Client: A phenylalanine sits on a strand of this target, at a site whose loops are rich in charged residues. The protein is a YlmC/YmxH family sporulation protein from Caldibacillus debilis, and the binder is an antibody Fv.

The target sequence: MYFFQLQAKEIINMTDGRRLGVVVDLDIEPESGKIKSLIVRKRFSLRNRKDGKEEYVIPWSGILKIGEDVLFVRLNDGGKRKI

The starting design: VH: EVQLQESGPSLVKPSQTLSLTCSVTGDVDFNMIWSWIRKFPGNKLEYMGYINYLGRTAYHPSLKSRISITRDTSKNQYYLQLNSVTTEDTATYYCASLREGVWGAGTTVTVSS VL: DIVLTQSPATLSVTPGDSVSLSCRASQSIDIALHWYQQKSHESPRLLIKYASNLMSGIPSRFSGSGSGTDFTLSINSVETEDFGMYFCQQSLEHPRTFGGGTKLEIK

Here is the predicted structure of the unmutated complex.
Amino acid sequence: MYFFQLQAKEIINMTDGRRLGVVVDLDIEPESGKIKSLIVRKRFSLRNRKDGKEEYVIPWSGILKIGEDVLFVRLNDGGKRKI
Amino acid sequence: EVQLQESGPSLVKPSQTLSLTCSVTGDVDFNMIWSWIRKFPGNKLEYMGYINYLGRTAYHPSLKSRISITRDTSKNQYYLQLNSVTTEDTATYYCASLREGVWGAGTTVTVSS
Amino acid sequence: DIVLTQSPATLSVTPGDSVSLSCRASQSIDIALHWYQQKSHESPRLLIKYASNLMSGIPSRFSGSGSGTDFTLSINSVETEDFGMYFCQQSLEHPRTFGGGTKLEIK
Repeated sequence: MYFFQLQAKEIINMTDGRRLGVVVDLDIEPESGKIKSLIVRKRFSLRNRKDGKEEYVIPWSGILKIGEDVLFVRLNDGGKRKI
Repeated sequence: EVQLQESGPSLVKPSQTLSLTCSVTGDVDFNMIWSWIRKFPGNKLEYMGYINYLGRTAYHPSLKSRISITRDTSKNQYYLQLNSVTTEDTATYYCASLREGVWGAGTTVTVSS
Repeated sequence: DIVLTQSPATLSVTPGDSVSLSCRASQSIDIALHWYQQKSHESPRLLIKYASNLMSGIPSRFSGSGSGTDFTLSINSVETEDFGMYFCQQSLEHPRTFGGGTKLEIK
């Protein structure tokens, strides 16, 4: 799977069906090169760049299913962070 | 928001190549994908394929030997070519950004002698 | 390919009636099911994403439910502007597929 395919997917929390947004960044373990987490944010326009917007840190282990247009995840306790 | 508009000939002869243009305006995000979908007489919808911002494509397996989707990023235009058409390719053709739920108005193409 | 089967093919109702449209998938698609409306001479209009998420600008009389293989679009108190075709679409697996549609028409 290429990175652009991952960025094109909509991130959905399976617990409640919420649309979390899309991948905007990765947290990579530099020693192993493995992806630790996806950084997910809503991106629809410049208005989504305002302060106080929701950002989610999704551990790679929290991915339940990779679909064509969707990435299904399970949010663990405290996955959301405010920026 | 994004707007899409299809253009091209309304009539194509069998065995020729169908060529359509999707013109995109508005607030484009780099990670959008641009899809082609067609609706046959009788209201059957078929997903044909897509192209992304890197120029990578994916096609419906039944069309893979005949279809080509290309782009001109300087014009914000995306092109559909369907080779060796038959009367069974008569349909209304749409370009769309399915993640955003945005479709063009559609263009009807008849394949006939 | 994932086959989406919509029923009924045609649904004839009077304005003010409440209706439900069915979409069934040939295998589980979790909640990766979307609903479109298409009126004559118009492009499809996205109503609902991921089984139940109502899109901005869509009247609250529309709602969706289901997961796995069995999905329902509900219209509470049909209005005259609601007549037309309704399609479901799945986005879990390649190729993306559409249902055959339900025609909602005036009785």

Consultant: All structures and outcomes here are computed, so experiments might show something different. Binder residues are marked heavy or light, and numbering is sequential along each chain, without an antibody scheme.

Client: What happens with heavy D29E in CDR-H1 and light L92Y in CDR-L3?

Consultant: The pair is predicted to impair binding. It lengthens an acid and replaces a leucine with an aromatic ring. Neither the start nor the variant has a reliable placement on the target, so contacts cannot explain the loss.

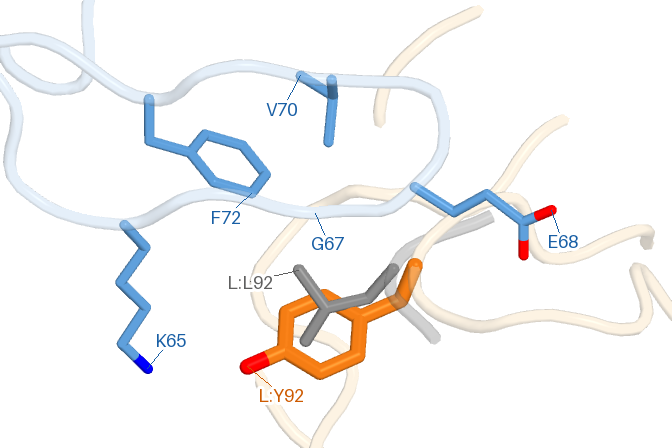
Light L92Y is shown near target K65, E68 and F72, with the old side chain gray, the new one orange and target residues blue. Throughout, dashed lines are the polar contacts of just the one model drawn; the text follows the consensus of the predictions, so the two can differ.

Client: Suppose light L92Y comes with heavy R56T, in CDR-H2?

Consultant: Predicted affinity is lower than for the start. Threonine removes a positive charge, and the docking remains uncertain. Both rounds share light L92Y, but neither isolates it.

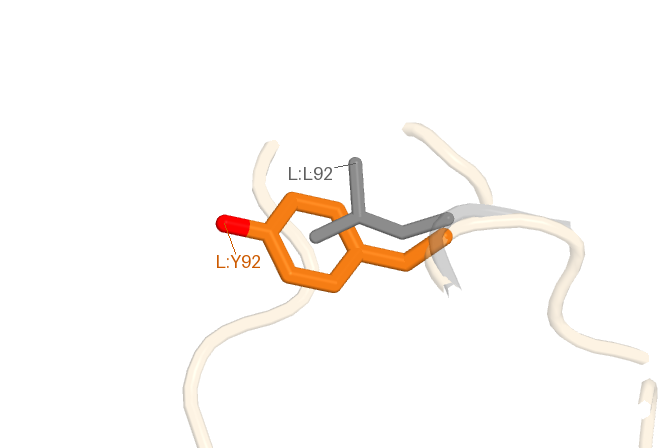
Light L92Y is shown with the old binder laid onto the new pose and no target residue close enough to draw.

Client: How about light K49L in the framework, with light Y50F beside it in CDR-L2?

Consultant: That is a predicted loss. The swaps remove a charge and a hydroxyl, but without a dependable structure I cannot tie either to a target partner.

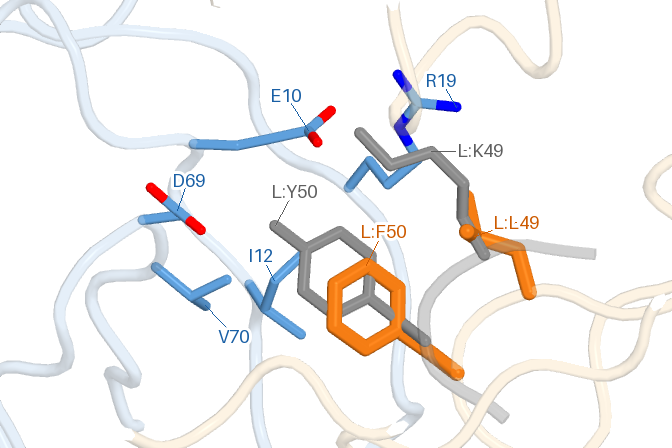
Light K49L and Y50F appear with target E10, I12, R19, D69 and V70.

Client: And heavy N31M alone, in CDR-H1?

Consultant: It is computed to be unfavorable. A small polar amide becomes a longer, nonpolar side chain, again with no trustworthy contacts to interpret. The start remains the best design so far.

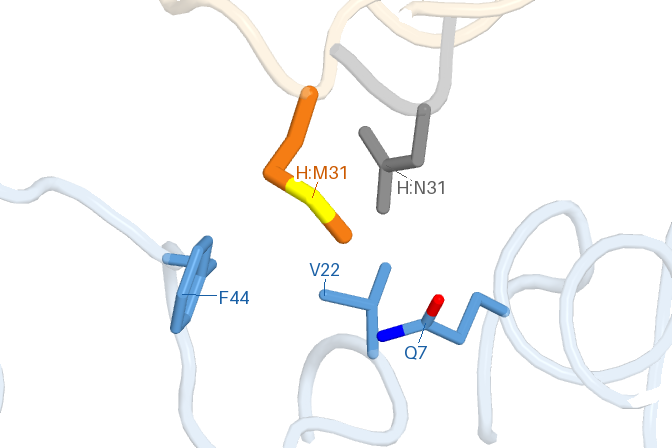
Heavy N31M appears with target Q7, V22 and F44.

Client: What do light S52M and N53A do in CDR-L2?

Consultant: They bring a large predicted gain. The antibody now adopts a well-defined pose, with light M52 against target D16 and light A53 against target R18. Nonpolar side chains may suit the carbon portions of these charged loop residues, though the credit cannot be divided. Both swaps are carried forward.

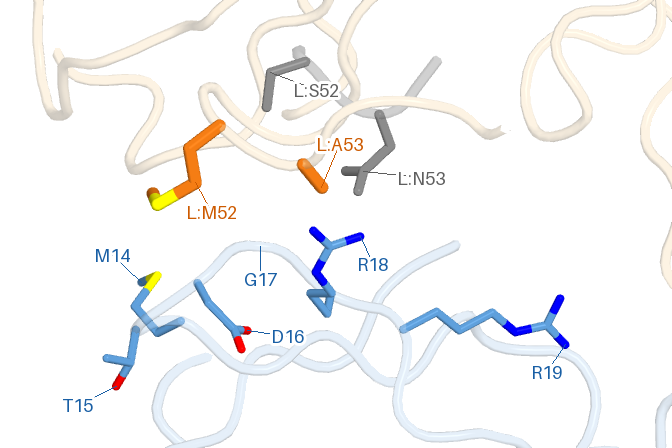
Light S52M and N53A are shown by the target loop containing D16, G17 and R18.

Client: On that background, what about light L54F in CDR-L2 with light L92F?

Consultant: They are expected to reduce affinity sharply. Light L54 only grazes target R18, and light L92 only brushes target K65 and F72. With two phenylalanines, the pose becomes uncertain. Perhaps one or both rings are too bulky for these spots. The leucines stay.

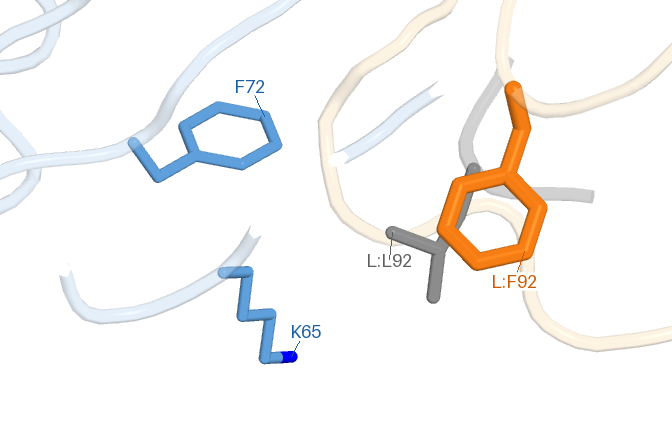
Light L92F is drawn with target K65 and F72.

Client: What comes of heavy N31S together with heavy Y53W in CDR-H2?

Consultant: Predicted affinity is far lower. In the best design so far, heavy N31 rests on target A8, and heavy Y53 on target F4 and A8, both helical residues. The variant has no reliable placement. Shrinking one side chain while enlarging the other may spoil that fit, and neither is kept.

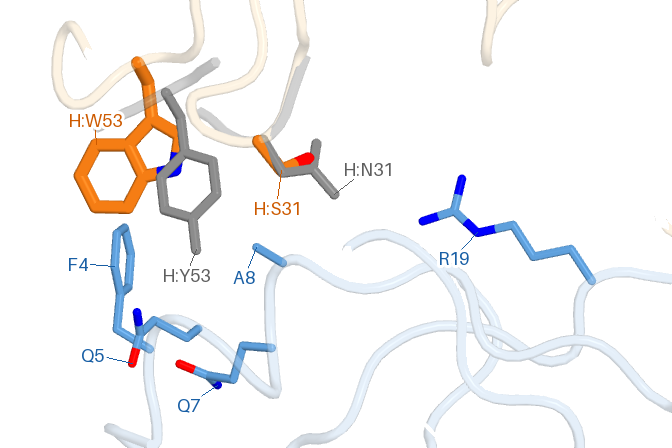
Heavy N31S and Y53W are shown near target F4, Q7 and A8, with the variant laid onto the earlier design's pose.

Client: And heavy R99K in CDR-H3, paired with light Y50F?

Consultant: This round is predicted to impair binding severely. Heavy R99 hydrogen-bonds to the backbone of target A8 and D69. Light Y50 hydrogen-bonds to target E10 and lies against I12, G17, V70 and F72. After the swaps, no convincing pose remains. Lysine lacks arginine's branched set of hydrogen-bond donors, and phenylalanine lacks the hydroxyl, so either could be responsible. Both originals stay.

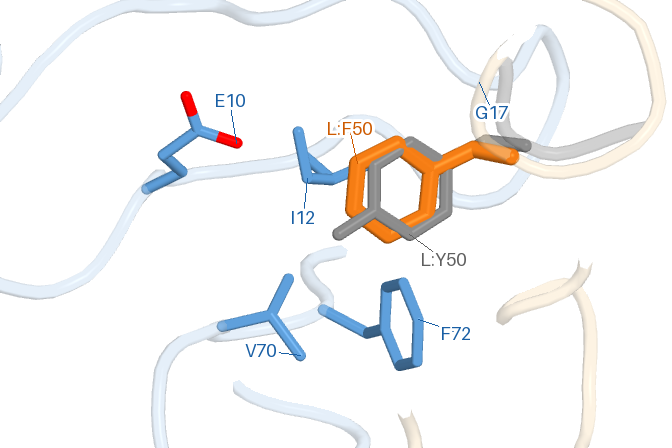
Light Y50F is shown among target E10, I12, G17, V70 and F72.

Client: What about heavy I33L in CDR-H1 and light H94R in CDR-L3?

Consultant: Together they are predicted to improve binding. Light H94 has no steady partner, whereas the arginine forms a salt bridge with target D69 and a backbone hydrogen bond with E68. Heavy L33 touches target D69 less than isoleucine does.

Nearby contacts shift too. Heavy N31 leaves target A8 and hydrogen-bonds to R19 and the Q7 backbone, heavy F30 moves from target F4 to V22, and heavy Y53 loses target F4. A positive charge at the acidic loop is a plausible cause of the gain, but it is not isolated. Both swaps are kept.

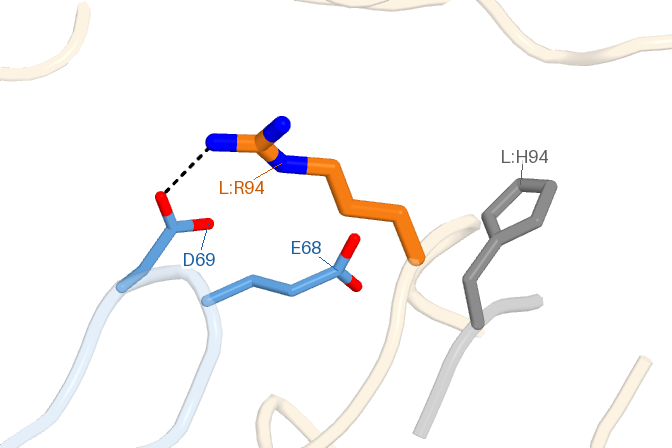
Light H94R appears beside target E68 and D69.

Client: How does light R96Y, also in CDR-L3, fare?

Consultant: It is expected to enhance affinity. The arginine's salt bridge with target D69 gives way to a hydrogen bond and packing from tyrosine. With light R94 already pairing with that aspartate, a snug neutral donor may be worth more than another positive charge. This becomes the best design so far.

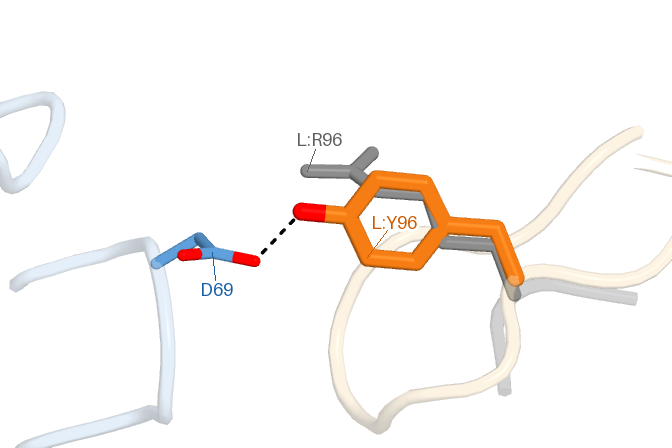
Light R96Y is drawn with target D69.

Client: What does heavy Y53R do?

Consultant: Predicted affinity is about the same. Tyrosine skims target Q7 and A8, while arginine hydrogen-bonds to Q7. Target R19 gains a salt bridge with heavy D29 but loses its hydrogen bond with heavy N31, so the changes may cancel. The tyrosine stays.

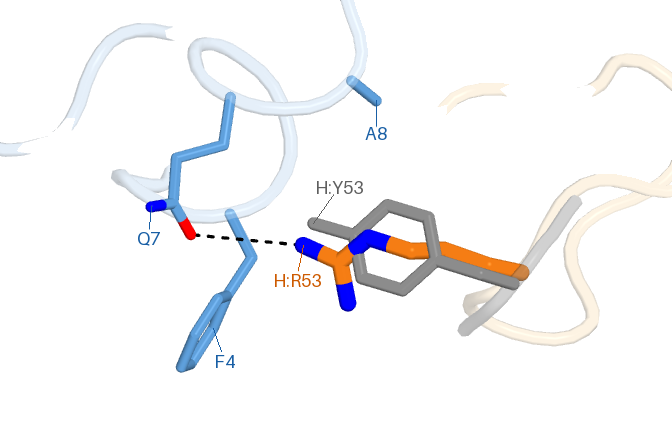
Heavy Y53R is shown with target F4, Q7 and A8.

Client: And its CDR-H2 neighbor, heavy L54R?

Consultant: The swap is computed to be roughly neutral and is not kept. Either side chain lies against target F4, suggesting that arginine's carbon stem can stand in for leucine. Heavy R56 loses its own contact with that ring at no evident cost.

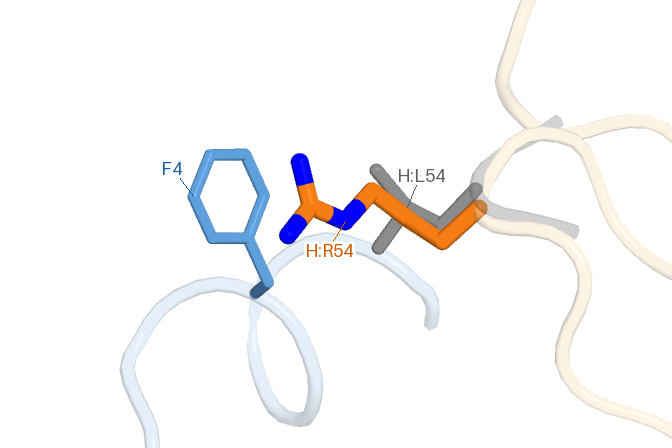
Heavy L54R appears next to target F4.

Client: What if CDR-H2 takes heavy Y50W and L54Q?

Consultant: Predicted binding is essentially unchanged. Tryptophan gives up the tyrosine's hydrogen bond to target D69 and hardly reaches that residue. Glutamine stays against target F4 and adds a hydrogen bond to its backbone. Heavy D29 also gains target R19, and heavy F30 gains target Q7 and L46. These additions may offset the loss, and neither swap is adopted.

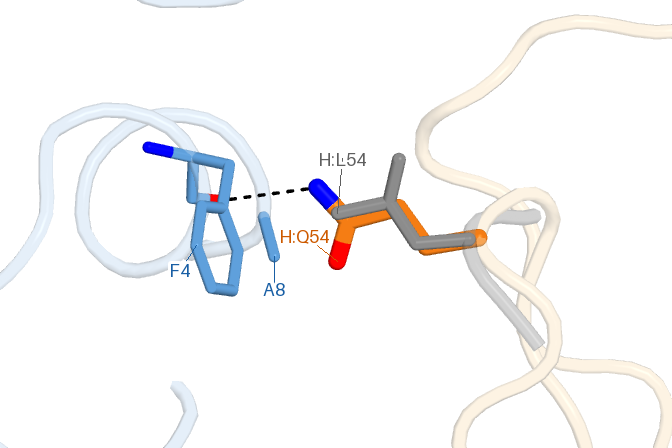
Heavy L54Q is drawn with target F4 and A8.

Client: How do heavy D29E and L54R behave together?

Consultant: Affinity is expected to stay about level. The longer glutamate keeps the salt bridge to target R43 and adds one to R19, but heavy N31 loses its hydrogen bond there. Heavy R54 still rests on target F4. Target R19 seems merely to change partners, and the best design so far stands.

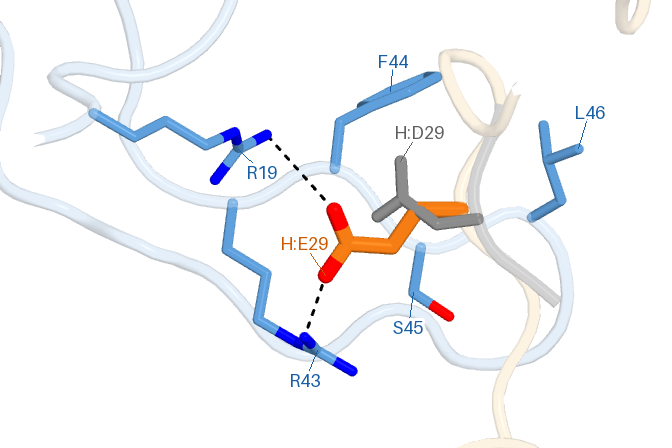
Heavy D29E is shown near target R19, R43 and L46.

Client: What about light I31V in CDR-L1 with light Y50H?

Consultant: The result is a large predicted loss. Valine retains isoleucine's contacts with target M14 and F72. Histidine still meets target I12, G17 and F72, but loses the hydrogen bond to E10 and the packing on E10 and V70. The salt bridge from light D30 to target K65 also disappears. That points toward the missing tyrosine, although valine may contribute. Neither is carried forward.

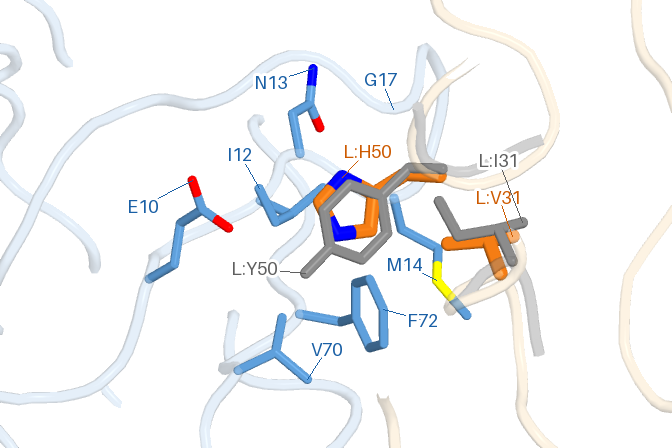
Light I31V and Y50H appear with target E10, I12, M14, V70 and F72.

Client: And light I31E with light R94S?

Consultant: They are computed to be strongly unfavorable, and the pose is no longer dependable. Glutamate puts a charge where isoleucine meets the nonpolar target M14 and F72. Serine cannot make the salt bridges that light R94 by now forms with target E68 and D69. Either mismatch could explain the result, and both swaps are dropped.

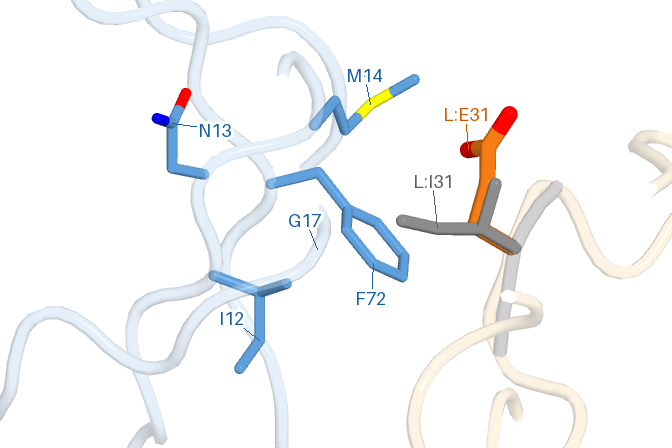
Light I31E is drawn with target I12, M14 and F72.

Client: Which design comes out best overall?

Consultant: It carries heavy I33L and light S52M, N53A, H94R and R96Y. Its predicted affinity is far higher than the start's, and its interface is confidently modelled.

Its sequence: VH: EVQLQESGPSLVKPSQTLSLTCSVTGDVDFNMLWSWIRKFPGNKLEYMGYINYLGRTAYHPSLKSRISITRDTSKNQYYLQLNSVTTEDTATYYCASLREGVWGAGTTVTVSS VL: DIVLTQSPATLSVTPGDSVSLSCRASQSIDIALHWYQQKSHESPRLLIKYAMALMSGIPSRFSGSGSGTDFTLSINSVETEDFGMYFCQQSLERPYTFGGGTKLEIK

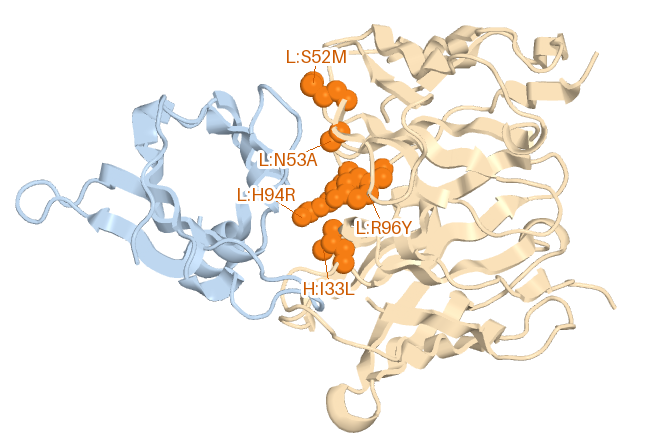
The whole final complex is shown with the target pale blue, the binder pale orange and side chains that differ from the start as orange spheres.

Client: So what does this target want from a binder?

Consultant: The predictions favor nonpolar packing around target I12, M14, V70 and F72, supplied by light I31 and Y50. That tyrosine also hydrogen-bonds to target E10, which forms salt bridges with light K49 and heavy R99. Along the target loop from D16 to R18, they favor light M52 and A53 as a pair.

At the acidic target E68 and D69, the preferred arrangement is arginine at light 94 with tyrosine at light 96. Further out, heavy D29 and light D30 pair with target R43 and K65 respectively, while heavy N31 supplies hydrogen bonds. Heavy 54, against target F4, appears tolerant of leucine, arginine or glutamine, and extra polar contacts on that side bring no clear predicted gain.

The warnings come from paired swaps, so each is tentative. The predictions argue against replacing light Y50 or heavy R99 even with similar residues, putting an acid at light 31 while removing the charge at light 94, placing phenylalanines at light 54 and 92, or combining serine at heavy 31 with tryptophan at heavy 53.